# Mutating a nanobody against a ribosomal subunit interface protein

The surface covered by the nanobody comprised the target's N-terminal strand, the loop after it and one face of the adjoining helix. The target was a ribosomal subunit interface protein from Magnetovibrio.

Target sequence: MQVPVQVSFHGCDHSDAIQSLILDRIDKIEAKYGRFTHCRVVVELPHKSPTQGKLFHINIDMGVPGSGDIVHHDRGQNPAHEDVHVALRDAFGAVENQLDKVLTKRRDEQRKAVS

Starting nanobody: QVQLVESGGGLVRTGGSLRLSCAASGSTSDILFTKWYRQAPGLQREWIATIFGRYTVFYASSVEGRFTGSRENEETVYLYLNNLEPEDTAVYYCEVALKRTKQRYWGQGTQVTVSS

A model of the two together, with the target as the first chain:
Amino acid sequence: MQVPVQVSFHGCDHSDAIQSLILDRIDKIEAKYGRFTHCRVVVELPHKSPTQGKLFHINIDMGVPGSGDIVHHDRGQNPAHEDVHVALRDAFGAVENQLDKVLTKRRDEQRKAVS
Amino acid sequence: QVQLVESGGGLVRTGGSLRLSCAASGSTSDILFTKWYRQAPGLQREWIATIFGRYTVFYASSVEGRFTGSRENEETVYLYLNNLEPEDTAVYYCEVALKRTKQRYWGQGTQVTVSS
Repeated sequence: MQVPVQVSFHGCDHSDAIQSLILDRIDKIEAKYGRFTHCRVVVELPHKSPTQGKLFHINIDMGVPGSGDIVHHDRGQNPAHEDVHVALRDAFGAVENQLDKVLTKRRDEQRKAVS
Repeated sequence: QVQLVESGGGLVRTGGSLRLSCAASGSTSDILFTKWYRQAPGLQREWIATIFGRYTVFYASSVEGRFTGSRENEETVYLYLNNLEPEDTAVYYCEVALKRTKQRYWGQGTQVTVSS
């Protein structure tokens, strides 16, 4: 069963290229880590930045069967995130790192419970 | 080539719901995505949703949580409009883009009117 995916754009316009990029990254995550219960992505461009121009903030919420949600919220001041492609790459990379940790921790706990 | 017909519009009270349809004919297997737009009198056309495949929908913040898009098959997508407000009054259009040519096609629109 295909996972429901919802993506929203706040404070910025949509782009066919960005929509295709997000879809491709979500498909790759599903292929590597298995099915999730839900996925919500928010691409946000706040009106101002304390240090640089407008910085994209990417928020990702992804449900993992048998575990809690993976949540990524951009709150940082990374100047490279003026480029939405970099912001998306970093956000999905952070989600992948969290998925790796969750799966490793769950495997270790299962081994300890048996021993 | 693709021809599009929107339908399902009408008059509804505030808080009401409608289901819009976008029916495509022609080279429908070549459709990459289907978008919904709306245009109120005197305003610019506003993007509201993009439907990729069967399960992935992108939304504008103005309709997030109230509107739901879905694809029934290669020819037909729906837009479910819930909790409608007078500000949602507009002509609703669908647009498709083709994979190979990037050609875009539009329907003639369907009127949605939300009364107080």

None of these binders was made or assayed; all structures and outcomes were computed. Each mutant was compared with the template, the best design so far, initially the starting nanobody. Numbering is sequential along each chain, with no antibody scheme. Mutated residues always belong to the binder.

## Tyr55→Gly

Tyr55, in CDR2, lay against target Gln2 and shared a backbone hydrogen bond with Val5. Its replacement produced much weaker predicted binding. The complex could not be placed reliably, perhaps because glycine loosened the loop.

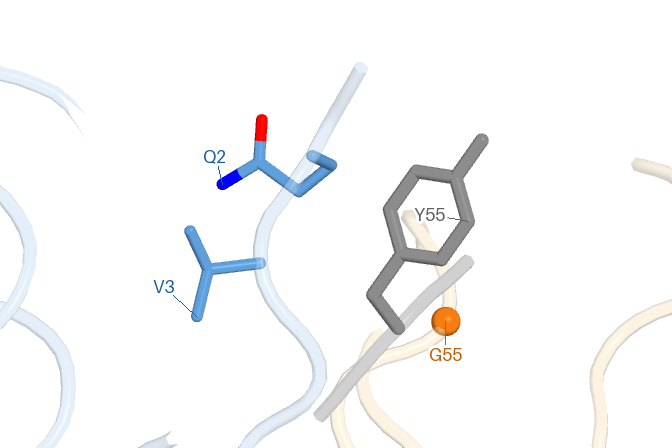
Tyr55→Gly near target Gln2 and Val3, with the old side chain gray, the new orange and target residues blue. Throughout, dashed lines are the polar contacts of just the one model drawn; the text follows the consensus of the predictions, so the two can differ.

## Thr50→Val

Thr50, in CDR2, touched and hydrogen-bonded to target Gln19. With valine there, the template was predicted to be much the better binder. The mutant's orientation was uncertain. Valine has threonine's shape without its hydroxyl, suggesting that the hydrogen bond mattered.

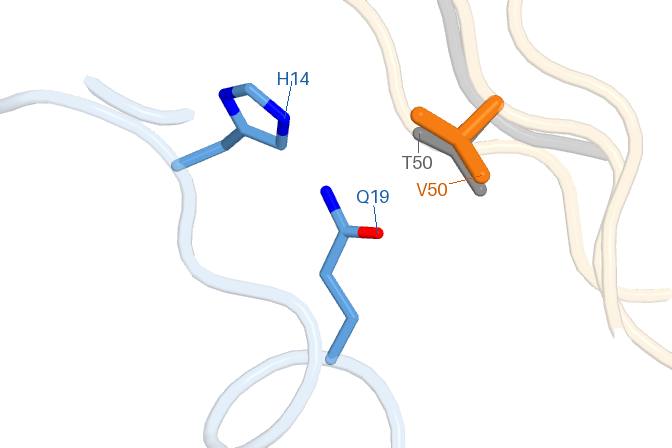
Thr50→Val near target His14 and Gln19.

## Phe58→Tyr

Phe58, in CDR2, sat between target strand and helix, against Val7, Phe9, Gln19 and Ile22. The tyrosine mutant was classed as sharply lowering predicted affinity. No dependable complex emerged; this largely nonpolar pocket may have had no place for a hydroxyl.

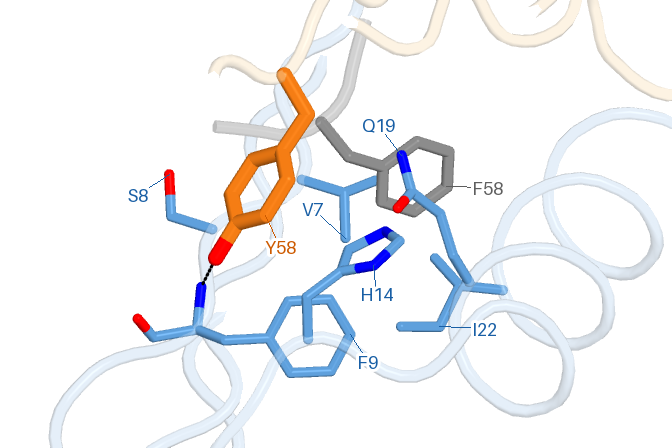
Phe58→Tyr among target Val7, Phe9, Gln19 and Ile22.

## Phe58→Leu

Leucine next replaced the same pocket-filling ring. This mutant was predicted to associate far less readily than the template. Its placement was unresolved, and a smaller, nonplanar side chain probably filled the space poorly.

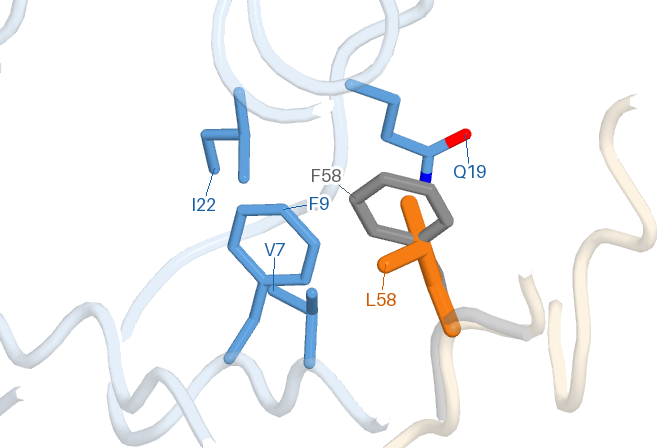
Phe58→Leu among target Val7, Phe9, Gln19 and Ile22.

## Tyr55→Gly, Thr56→Met and Ala97→Leu

Tyr55 met target Gln2 and Val5, its neighbor Thr56 touched Val5 and Leu23, and Ala97 in CDR3 had no steady partner. Together the mutations gave tighter predicted binding, and this became the template.

The Gly55 backbone hydrogen-bonded to target Gln2, Met56 reached Leu23 and Ile26, and Leu97 grazed Asp16. Since Gly55 alone had fared badly, the gain presumably needed one or both companions, but this mutant could not separate them.

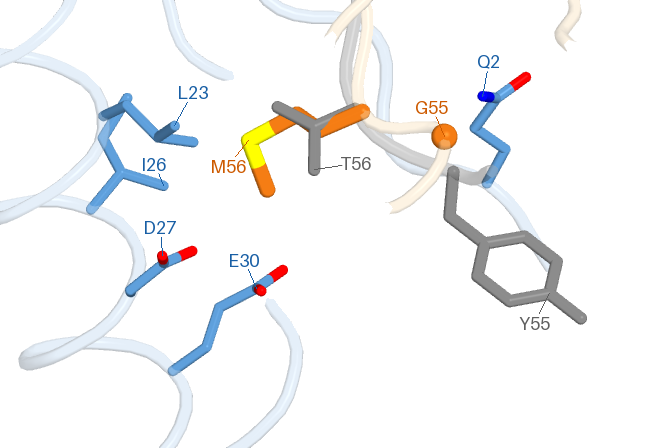
Thr56→Met and Tyr55→Gly near target Gln2, Leu23 and Ile26.

## Phe52→Ser

Phe52, in CDR2, rested on Gln19 and Leu23 of the target helix. With serine, the template was far outperformed in predicted binding, and the mutant replaced it.

Ser52 touched only Leu23. Binder Phe33 gained contact with target Gln19, while Gly55 lost its bond to Gln2. Removing the bulky ring may have let the helix settle against neighboring binder residues.

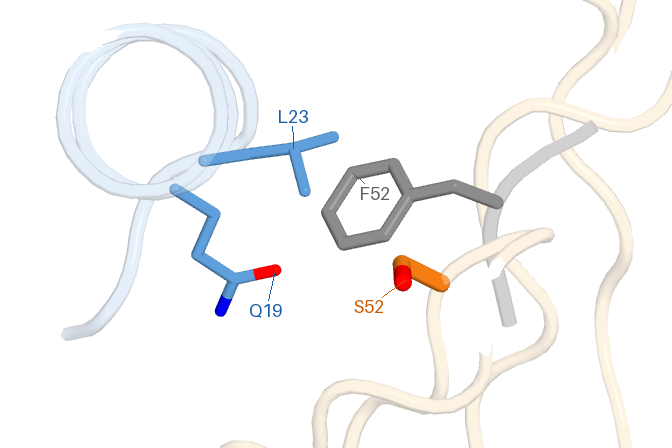
Phe52→Ser beside target Gln19 and Leu23.

## Ser52→Asn

The new Ser52 contacted only target Leu23. Asparagine proved strongly affinity-lowering in the model. It still touched Leu23, so the contacts offered no explanation, though both phenylalanine and asparagine trailing serine suggested limited room.

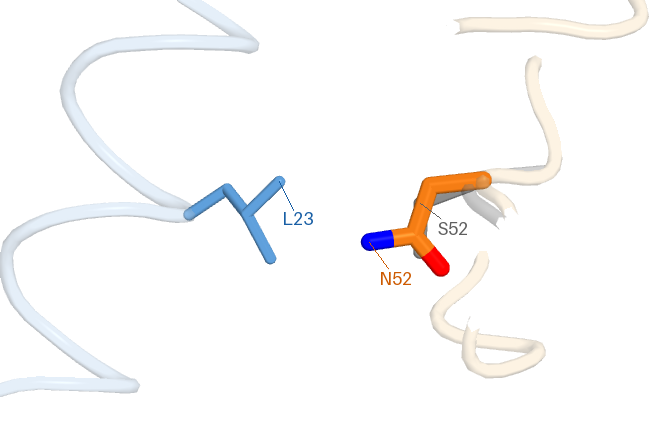
Ser52→Asn beside target Leu23.

## Phe58→Ile

Phe58 still occupied the pocket of target Val7, Phe9, Gln19 and Ile22. The isoleucine mutant was expected to associate much less readily than the template.

Ile58 traded Ile22 for Leu23, and binder Phe33 gained target Ser20 and Leu23. Hydrogen bonds from binder Lys35 to His14 and Arg54 to Gln2 disappeared, as did Ser52's contact with Leu23. The branched side chain apparently shifted the fit.

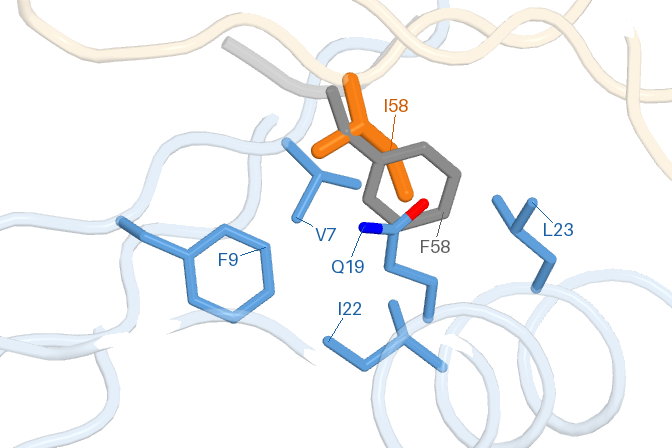
Phe58→Ile among target Val7, Phe9, Gln19, Ile22 and Leu23.

## Phe33→Arg

Phe33, in CDR1, covered target Asp16 and Gln19. Arginine brought far weaker computed binding. It formed a salt bridge with Asp16 but gave up the ring's packing, while binder Ser61 lost its backbone bond to Phe9 and Leu97 left Asp16. The charge pair evidently did not compensate.

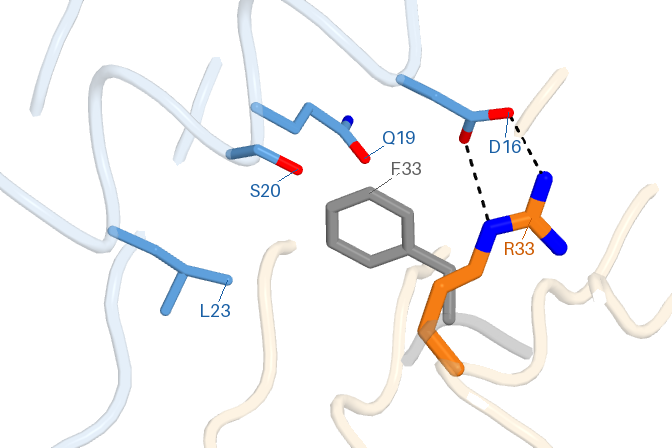
Phe33→Arg near target Asp16 and Gln19.

## Phe33→Val, Val57→Leu and Phe58→Trp

Phe33 lay on target Asp16 and Gln19, Val57 in CDR2 paired its backbone with Val5 and Val7, and Phe58 filled the pocket. The template remained by far the better predicted binder. No trustworthy arrangement was found. Tryptophan may have overfilled the pocket, but no single mutation could be blamed.

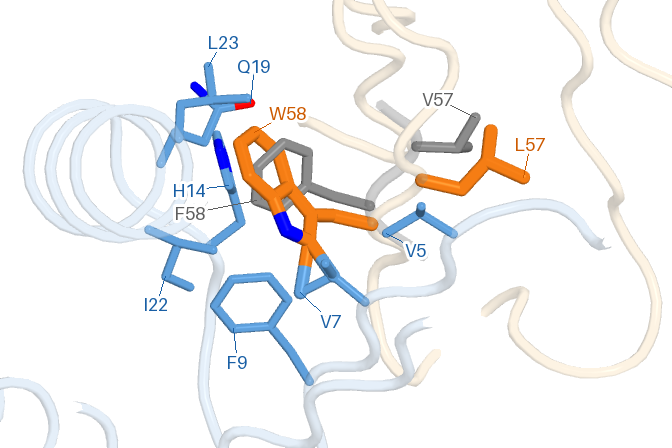
Phe58→Trp and Val57→Leu near target Val5, Val7, Phe9 and Ile22.

## Val57→Arg

Val57 held target Val5 and Val7 through backbone hydrogen bonds, as in a β-sheet. The arginine mutant was classed as enhancing predicted affinity and became the template.

Arg57 kept those bonds and added no contact itself. Binder Arg54 exchanged its bond to target Gln2 for backbone pairing and packing with Val3, and Phe33 took over Leu23 from Ser52. The benefit seemed indirect, possibly from extended strand pairing.

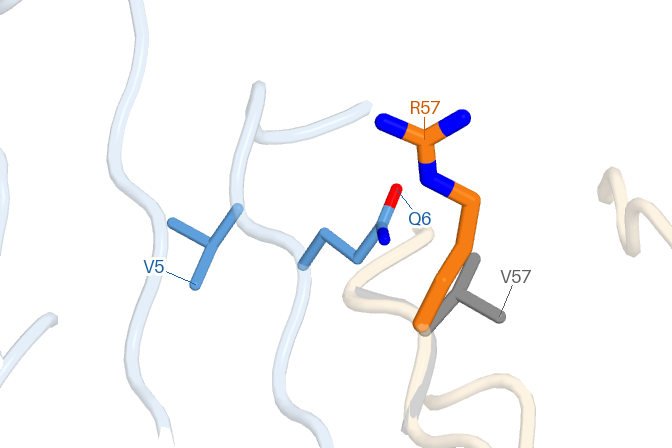
Val57→Arg beside target Val5 and Gln6.

## Arg104→Asp

Arg104, in CDR3, formed a salt bridge with target Asp16. With aspartate, modelled association was far less favorable than the template's. The binder found no convincing position, consistent with an attraction turning into repulsion between two acids.

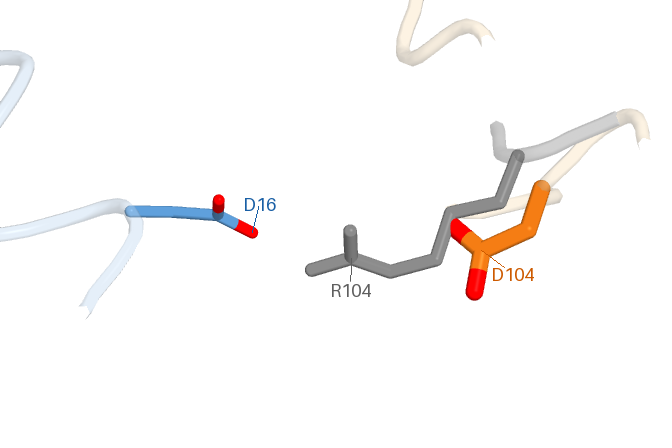
Arg104→Asp near target Asp16.

## Arg57→Tyr

Arg57 paired with target Val5 and Val7 through its backbone. Tyrosine yielded weaker predicted binding.

Tyr57 preserved the pairing and touched Pro4. Binder Gly55 gained a backbone bond to Val5, but Arg54 moved from Val3 to Leu23, which Phe33 lost. As with valine, the absence of the Arg54 contacts with Val3 may have mattered.

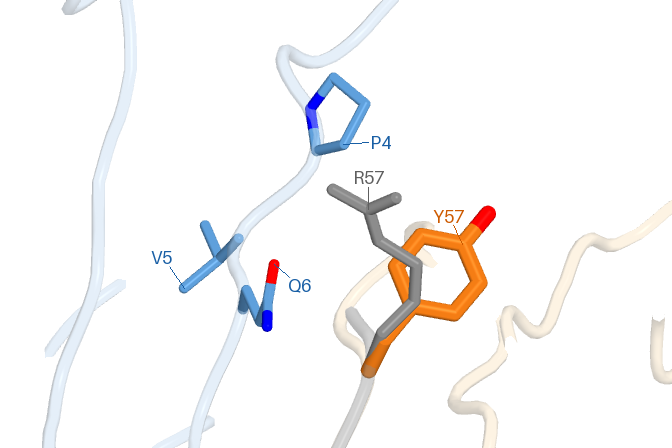
Arg57→Tyr beside target Pro4, Val5 and Gln6.

## Phe58→Ile, Tyr59→Trp and Arg104→Asn

Phe58 filled the pocket, Tyr59 in CDR2 touched target Gln6 and paired with the backbone of Val7 and Phe9, and Arg104 bridged to Asp16. The template stayed far ahead in predicted binding. The mutant's binding mode was indeterminate. Ile58 had already been costly alone and asparagine lacks arginine's charge, leaving Trp59's effect unknown.

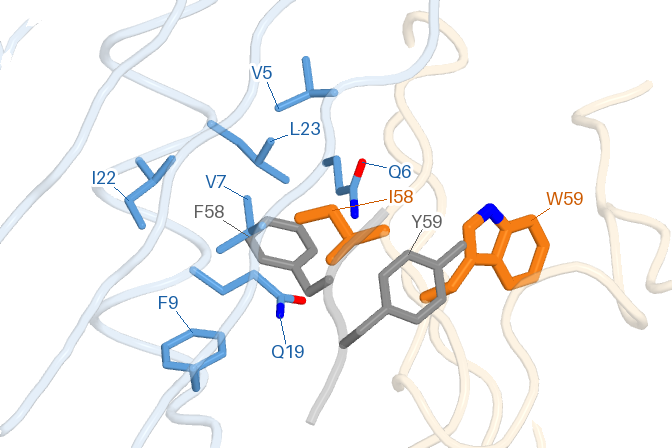
Phe58→Ile and Tyr59→Trp near target Gln6, Val7, Phe9 and Ile22.

## Met56→Thr

Met56 by now contacted target Val3, Val5, Ile22, Leu23 and Ile26. The reversion was affinity-lowering in the prediction.

Thr56 reached only Val5 and Leu23. Binder Ser52 regained Leu23, but Arg54 lost Val3 and Arg71 lost its backbone bond to Gln2. Methionine's long, flexible side chain probably spanned this hydrophobic patch better.

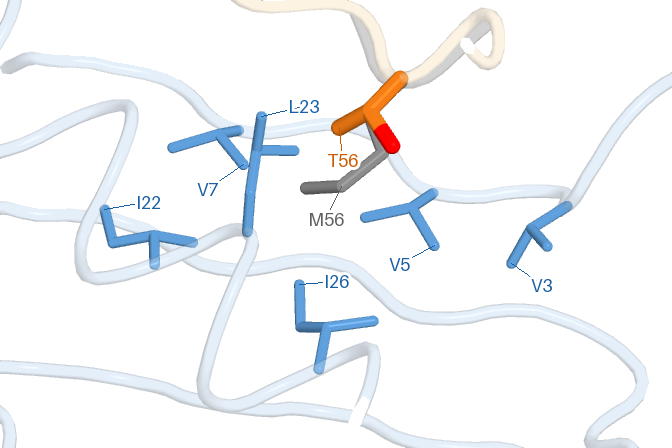
Met56→Thr among target Val3, Val5, Ile22, Leu23 and Ile26.

## Phe33→Val

Phe33 now lay across target Gln19 and Leu23. The valine mutant was predicted to associate much less readily than the template. Val33 only brushed Leu23, and although binder Ser52 and Phe58 picked up that residue, Leu97 lost Asp16. Like arginine, valine seemed unable to replace a broad aromatic face.

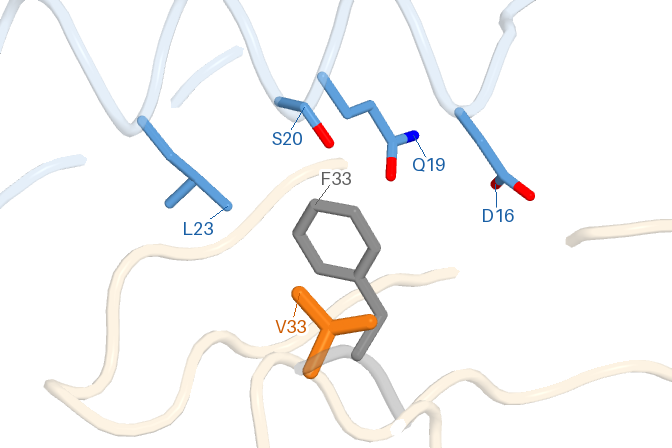
Phe33→Val near target Gln19 and Leu23.

## Tyr59→Pro

Tyr59 leaned on target Gln6 and made backbone bonds with Val7 and Phe9. Proline led to much weaker modelled binding. No credible docking resulted. Lacking a backbone NH, proline probably interrupted the strand pairing.

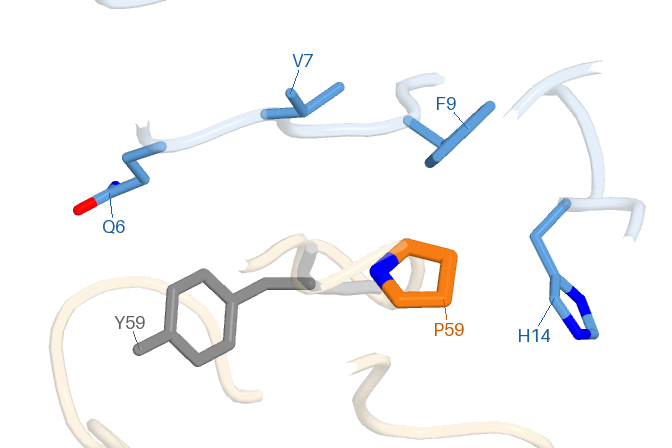
Tyr59→Pro beside target Gln6, Val7 and Phe9.

## Thr50→Tyr

Thr50 retained its packing and hydrogen bond with target Gln19. With tyrosine, the template was expected to be much the stronger binder. The complex was poorly defined. Taken with the valine result, this suggested that the site needed both a hydroxyl and a compact side chain.

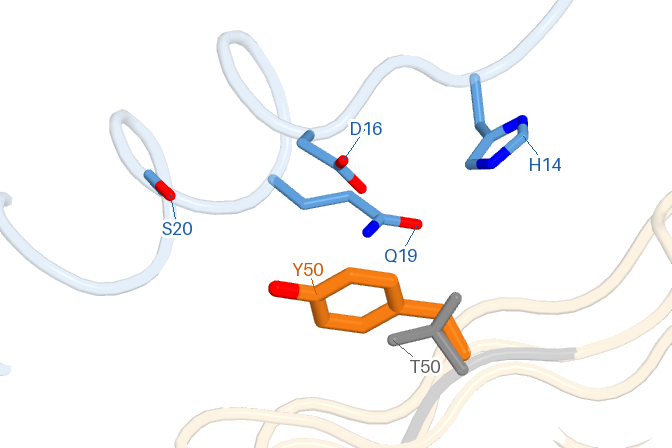
Thr50→Tyr near target His14, Asp16 and Gln19.

## Phe33→Tyr, Arg54→Asn and Met56→Leu

Phe33 covered target Gln19 and Leu23, and Met56 spanned the hydrophobic patch. Arg54, in CDR2, held Val3 and formed salt bridges with Asp27 and Glu30. The combination sharply lowered computed affinity. Its geometry could not be established. Losing the salt bridges was a plausible cause, but none of these mutations was tried alone.

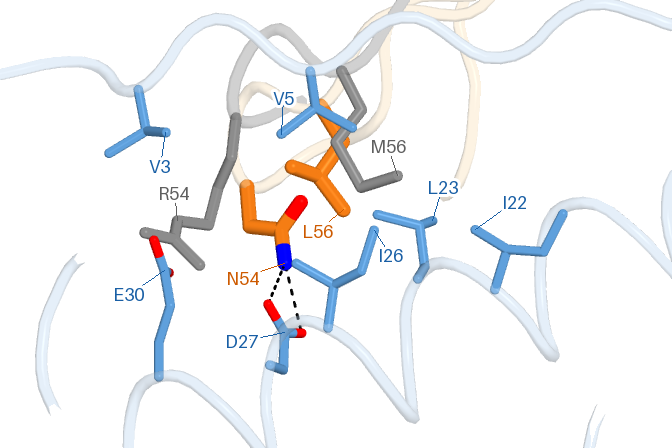
Met56→Leu and Arg54→Asn near target Val3, Ile26, Asp27 and Glu30.

## The resulting design and the target's preferences

The best design carried Phe52→Ser, Tyr55→Gly, Thr56→Met, Val57→Arg and Ala97→Leu. It was predicted to bind far better than the starting nanobody, with a confidently modelled interface.

Final nanobody: QVQLVESGGGLVRTGGSLRLSCAASGSTSDILFTKWYRQAPGLQREWIATISGRGMRFYASSVEGRFTGSRENEETVYLYLNNLEPEDTAVYYCEVLLKRTKQRYWGQGTQVTVSS

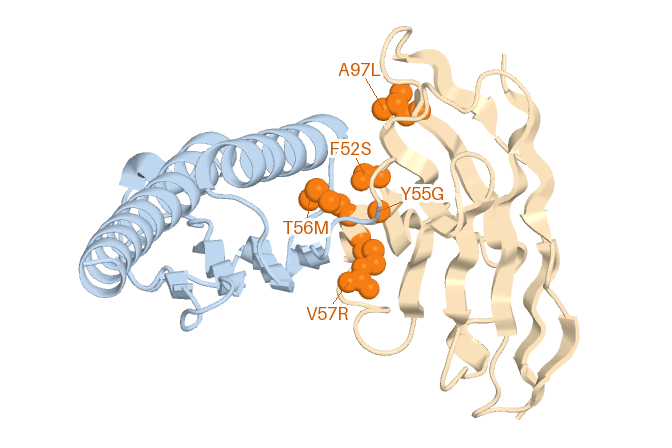
The whole final complex, with the target pale blue, the binder pale orange and side chains that differ from the start as orange spheres.

The predictions favored a CDR2 that paired like a β-strand with target Val3, Val5, Val7 and Phe9, through binder positions 54, 57 and 59. Arginine did best of the residues tried at 57, and proline was disfavored at 59. Between strand and helix, they favored phenylalanine at binder position 58 over tyrosine, leucine or isoleucine, and methionine at 56 over threonine.

Along the helix, the models preferred aromatic Phe33 over target Gln19 and Leu23, a compact hydroxyl-bearing Thr50 for Gln19, and small Ser52. Positive binder residues met the target's acids: Lys35 and Arg104 at Asp16, and Arg54 at Asp27 and Glu30. Framework Trp47 on target Phe9 and His14, and Glu64 at Ser8, His10 and Arg40, also contributed contacts but were never varied.

The predictions argued against bulk at binder positions 50 and 52, valine at 50, valine or arginine at 33, an acid at 104, and Gly55 introduced alone into the starting design.